Scientist: An aspartate in a loop of the target, the basal-body rod modification protein FlgD from Planctomycetota, sits against our nanobody's framework. Here are the chains, numbered sequentially rather than by an antibody scheme.

Target, possibly a single domain: MSTTTSSATSASSLQMDYMTLLVAQLQNQNPLEPMDNDQMAMQLAQYSQLQQLEGMNNSFSSVLDATQKSYASSLIGKTVSYYATQADGSSGAAEGVVKEVGTNSDGKVILNVNDIALSLDDIVTIK

Starting nanobody: QVQLQESGGGLVQPGGSLRLSCAASGTWSSTDNLGWYRQAPGKERELVASINGTGDSFYAESVEGRFTISRDNVKNTLYLQMNSLKPEDTAMYYCRDLNTGSWGQGTQVTVSS

What surrounds that aspartate?

Colleague: It is D115. The binder's Y37 hydrogen-bonds to it, L47 lies against it, and S50 bonds to its backbone. CDR2 extends across neighbouring target strands, while CDR1 and CDR3 reach the target's T85 and I116. None of these binders has been made or tested, so structures and outcomes alike are computed.

Scientist: The first round is S29N/N33I, in CDR1. How does it compare with the start?

Colleague: It is predicted to bind far worse. S29 only grazed the target's T85, while N33 rested on its I116. Isoleucine might seem a good partner there, but the variant has no reliable pose, and neither edit can be singled out.

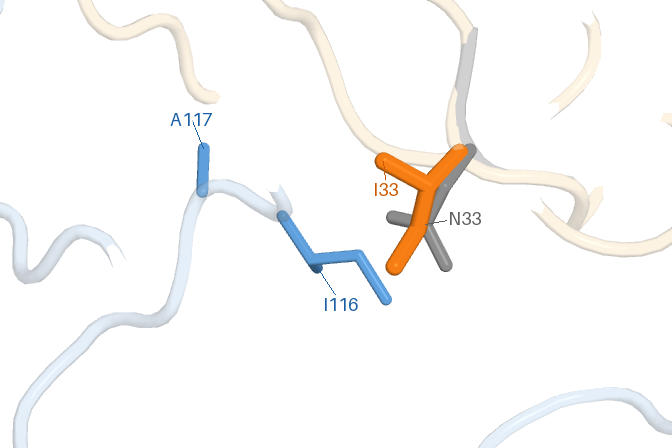
N33I overlaid on the earlier pose near target I116 and A117, with the old side chain gray, the new orange and target residues blue. Only one of the repeated predictions is pictured each time, with dashes for its possible hydrogen bonds; a bond that most other predictions lack is treated as absent in the text.

Scientist: Does S50H/F58L, in CDR2, weaken or strengthen the association?

Colleague: It greatly weakens it in the prediction. S50 bonded to the target's D115 backbone, and F58 covered its E100, I110, N112 and A117. No dependable pose emerges. Histidine may crowd the backbone, or leucine may cover less than the flat ring.

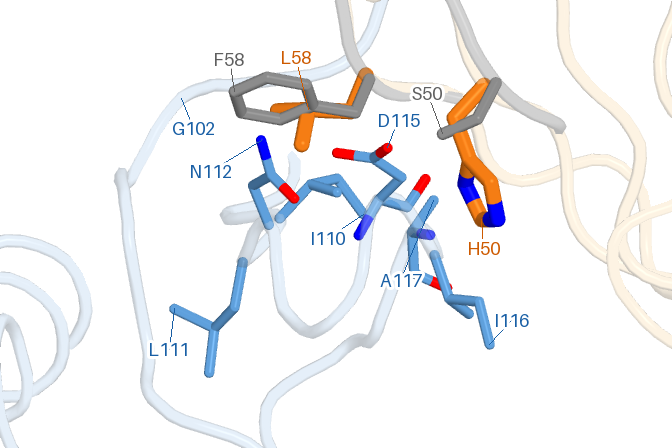
S50H/F58L overlaid on the earlier pose, near target I110, N112 and D115.

Scientist: How does S57A/N99T alter recognition?

Colleague: Predicted recognition improves, so both edits are carried forward. In CDR2, A57 brushes the target's N104, I110 and A117, as serine did. In CDR3, T99 takes over asparagine's place against the target's T85. These unchanged contacts don't explain the gain.

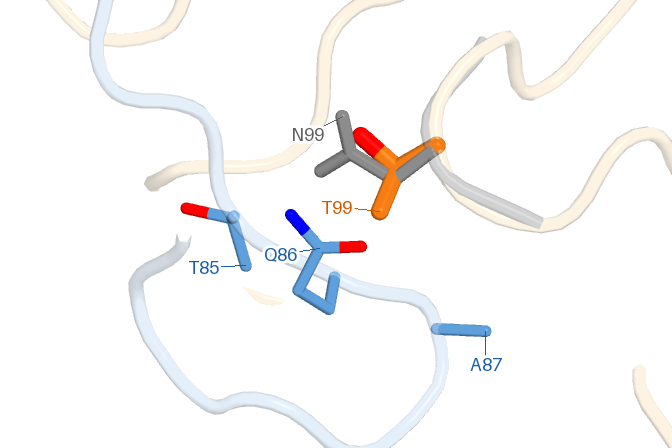
N99T beside target T85, Q86 and A87.

Scientist: Is T54K/L98I a gain, a loss or neutral?

Colleague: A predicted gain, and it becomes the best design so far. T54 in CDR2 had no stable partner, whereas lysine hydrogen-bonds to the target's S119 and forms a salt bridge with D122, despite the like charge of K108 nearby. In CDR3, L98 lay against the target's D115, and isoleucine touches I116 too. The binder's D56 stops packing against K108. Either edit could supply the benefit.

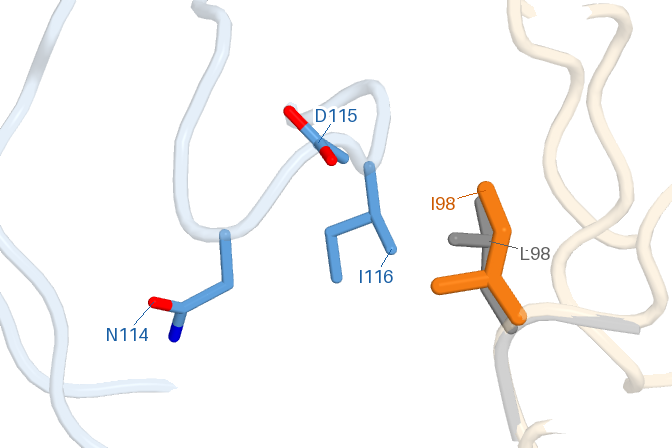
L98I beside target N114, D115 and I116.

Scientist: Is N52Q/K54F/D56K a downgrade from the best design so far?

Colleague: Yes, a large predicted downgrade, with no trustworthy pose. The edits alter N52, which bonded to the target's A117 backbone, and remove the partners of its D122 and K108 in their salt bridges. Lysine at 56 could also repel K108, though that is an inference.

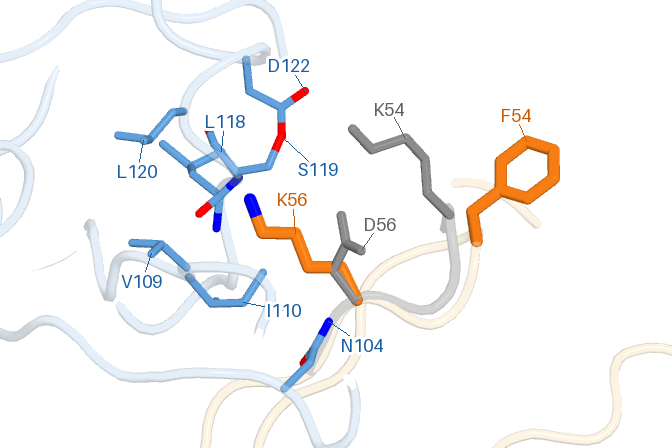
K54F/D56K overlaid on the earlier pose, near target I110, S119 and D122.

Scientist: Does D32Y/S50R/F58S give better affinity?

Colleague: No, its predicted affinity is much poorer, and the binder docks differently. D32 in CDR1 skimmed the target's T85. Tyrosine instead lies against Y82, Y83, I116, L118 and D122, bonding to the Y83 backbone. Meanwhile, the binder's R50 and S58 make no lasting contact, so the new patch apparently fails to replace the old grip.

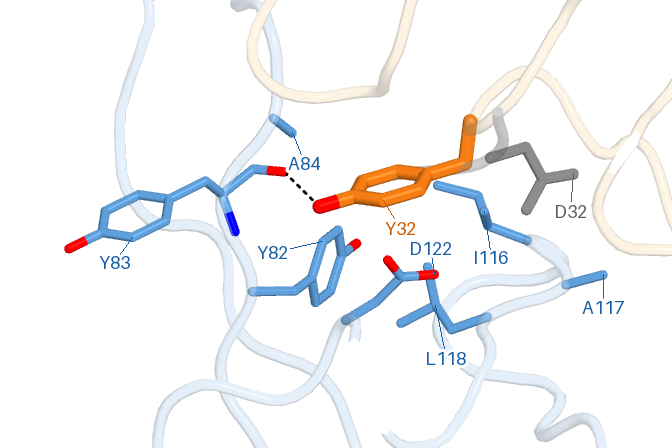
D32Y near target Y82, Y83 and L118, with the old binder overlaid on the new pose.

Scientist: How does the binder compare after D32N/S50T/K54V?

Colleague: It is expected to bind comparably, so the edits aren't kept. N32 still just grazes the target's T85. T50 preserves the bond to the D115 backbone and adds packing against D115, I116 and A117. Valine gives up lysine's links to the target's S119 and D122. The binder's D56 regains packing on K108, while F58 loses A117. Gains and losses may cancel, or the lysine may matter little.

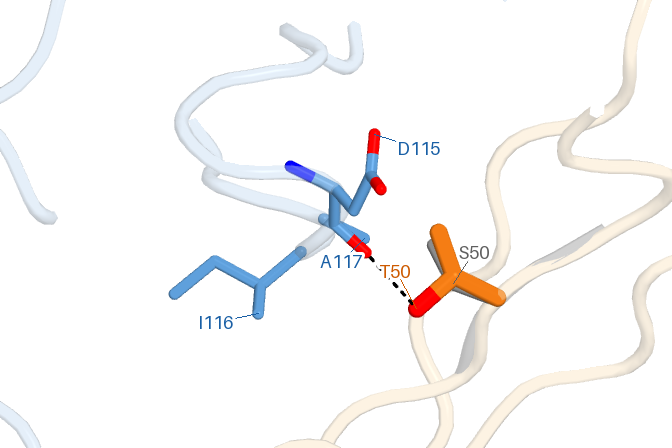
S50T beside target D115, I116 and A117.

Scientist: Does N52H/F58Y weaken or strengthen binding?

Colleague: It weakens modelled binding. Y58 retains phenylalanine's packing and adds a hydrogen bond to the target's E100, and the binder's D56 packs against K108 again. But H52 loses the bond to the target's A117 backbone, only brushing I116 and A117. That lost bond is the likelier cause, although neither edit appears alone.

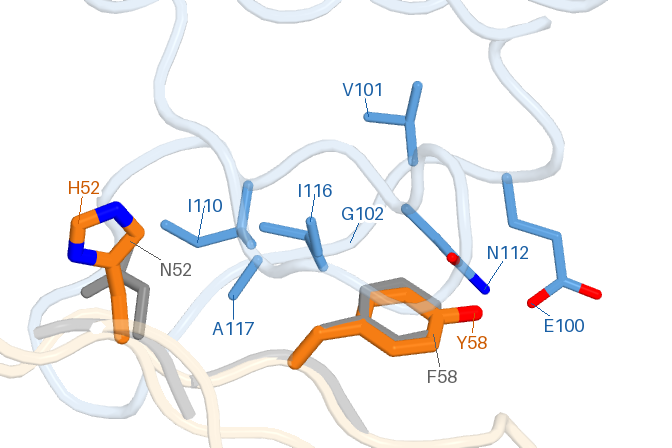
N52H/F58Y near target E100, I110 and A117.

Scientist: What does N33R/S50G/F58Y do to recognition?

Colleague: Predicted recognition worsens sharply, and no pose is convincing. Arginine brings length and charge where N33 met the target's hydrophobic I116, and glycine removes the hydroxyl beside its D115 backbone. Tyrosine at 58 kept its contacts in the previous round, so I suspect the other edits more.

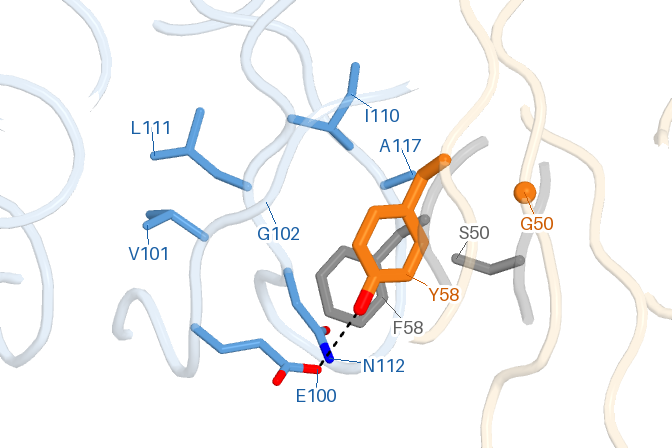
S50G/F58Y near target E100, I110, N112 and A117.

Scientist: How would you label D56F/A57M?

Colleague: A large predicted loss, without a credible pose. D56 paired with the target's K108 and lay against I110, while the backbone of A57 bonded to the target's N104. Phenylalanine cannot make that salt bridge, and both larger side chains may crowd the strands.

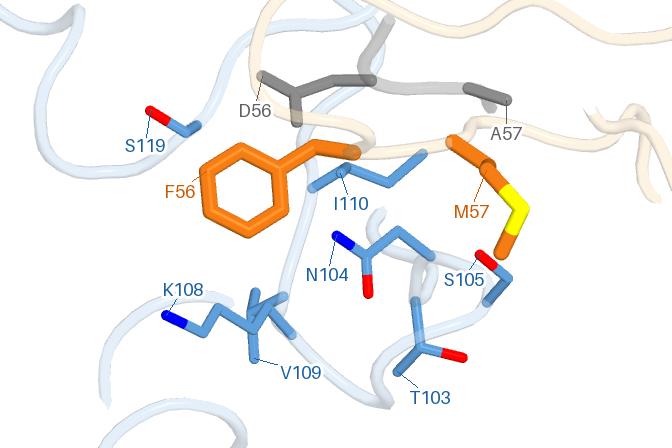
D56F/A57M near target N104, K108 and I110.

Scientist: Should S50T/N52D count as a downgrade?

Colleague: Yes, a steep one in the prediction. T50 makes the same contacts as in the earlier, comparable variant, which points toward N52D. Aspartate lacks asparagine's hydrogen-bond-donating amide, loses the target's A117 backbone, and places negative charge near its D122. The binder's K54 also loses its bond to S119.

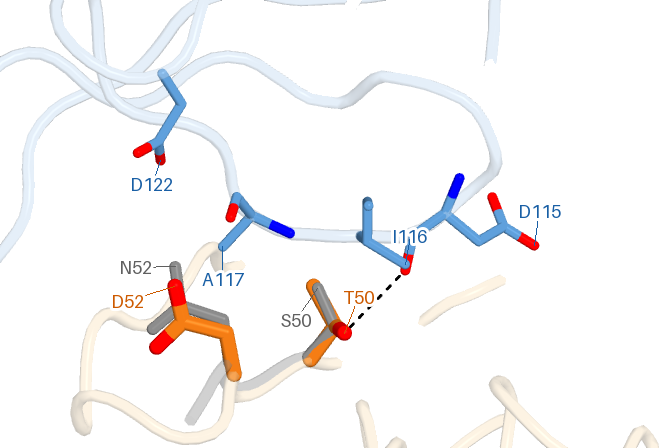
S50T/N52D near target D115, A117 and D122.

Scientist: Does D56R/A57T/T99I improve affinity?

Colleague: No, computed affinity is far poorer, and the binder's placement is uncertain. Arginine reverses the charge facing the target's K108, threonine adds a branch near its N104, and isoleucine removes a hydroxyl beside its T85. Every replacement of D56 so far has fared badly, but always alongside other edits.

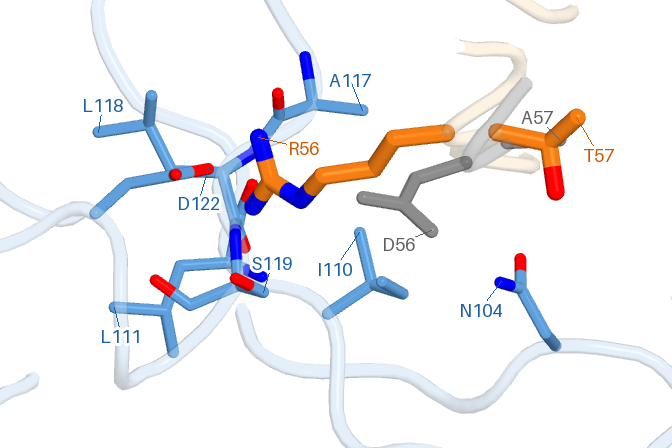
D56R/A57T overlaid on the earlier pose, near target N104, I110 and D122.

Scientist: How does D32A/K54G/T99S compare with the best design so far?

Colleague: Predicted binding is about the same, so it isn't adopted. A32 still skims the target's T85, and glycine loses the links to S119 and D122. S99 stays against T85 and adds a backbone-to-backbone bond with the target's A87. The binder's T31 gains a backbone bond to T85, its T100 meets A87, and its D56 packs against K108. Again, K54 seems replaceable, at least when other contacts appear.

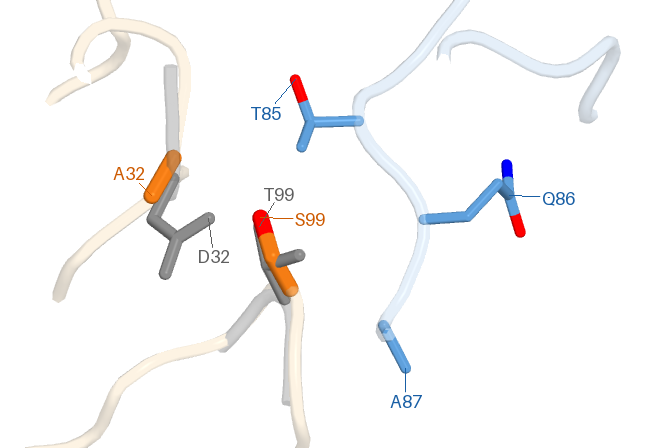
D32A/T99S beside target T85, Q86 and A87.

Scientist: Is the association stronger or weaker with T31S/R96I?

Colleague: Weaker, by prediction. T31 in CDR1 hydrogen-bonded to the target's T85, but serine hardly reaches it, perhaps because threonine's methyl helped orient the hydroxyl. In CDR3, R96 grazed the target's D115, whereas isoleucine has no regular partner, and the binder's I98 loses D115 too. Removing positive charge near that aspartate could contribute.

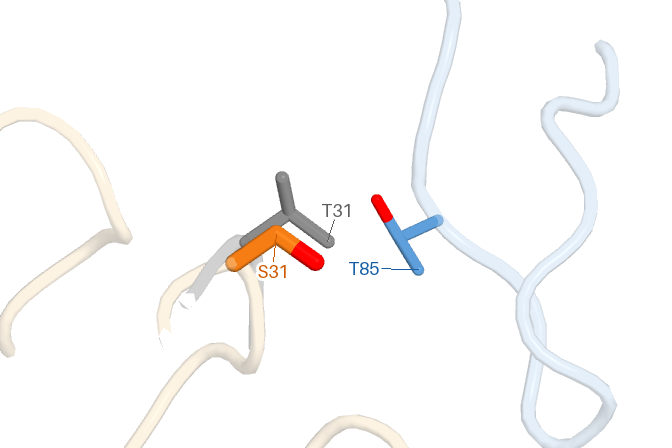
T31S beside target T85.

Scientist: How does N33M/S50E change recognition?

Colleague: Modelled recognition is much worse, with no well-defined pose. Methionine lengthens the side chain that lay on the target's I116. Glutamate replaces the serine bonded to its D115 backbone, plausibly adding both crowding and repulsion.

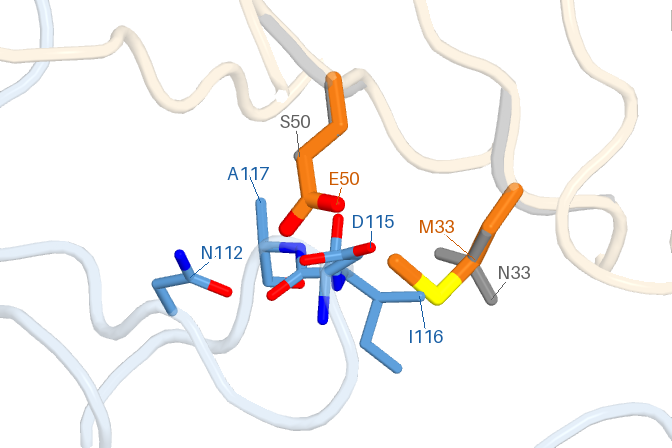
N33M/S50E overlaid on the earlier pose, near target D115, I116 and A117.

Scientist: And W28I/D32N/G55L: gain, loss or neutral?

Colleague: A predicted gain, and these edits are kept. Positions 28 in CDR1 and 55 in CDR2 have no persistent target contact before or after, and N32 only grazes the target's T85, as aspartate did. The binder's T31 now also packs against T85. Altered loop shape might help, but the contacts explain little.

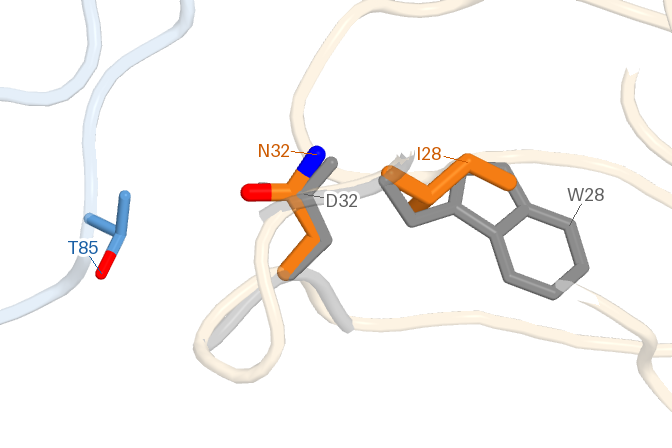
W28I/D32N, with target T85.

Scientist: Which design is best overall?

Colleague: That one, carrying W28I/D32N/T54K/G55L/S57A/L98I/N99T. It is predicted to bind far better than the start, with moderate confidence in its interface.

Final nanobody: QVQLQESGGGLVQPGGSLRLSCAASGTISSTNNLGWYRQAPGKERELVASINGKLDAFYAESVEGRFTISRDNVKNTLYLQMNSLKPEDTAMYYCRDITTGSWGQGTQVTVSS

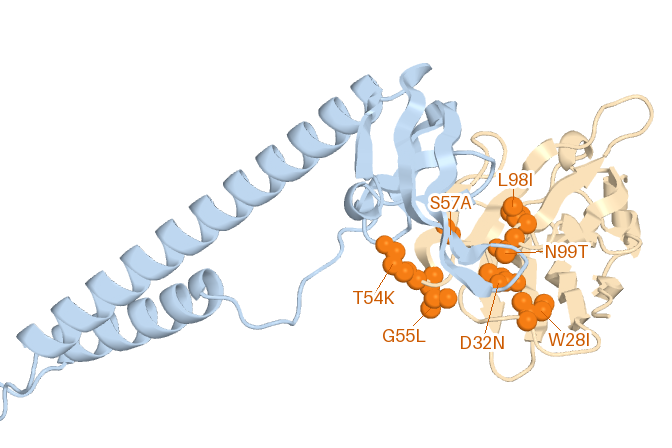
The final complex, with the target pale blue, the binder pale orange and side chains differing from the start as orange spheres.

Scientist: So what does this target want from a binder?

Colleague: The predictions favor keeping the CDR2 core: a small hydroxyl side chain at 50 for the target's D115 backbone, asparagine at 52 for its A117 backbone, aspartate at 56 for its K108, and an aromatic ring at 58 over its I110 and N112. Around that, they favor T31 and a small polar residue at 99 against the target's T85, and N33 and I98 against its I116. Framework Y37 and L47 flank D115 in the best design, but were never varied. Lysine at 54 can reach the target's D122, yet seems optional.

They disfavor bulk or charge at 50, larger or acidic replacements at 52, positive or aromatic side chains at 56, and losing the ring at 58. Because the edits always came in groups, each of these preferences remains an inference.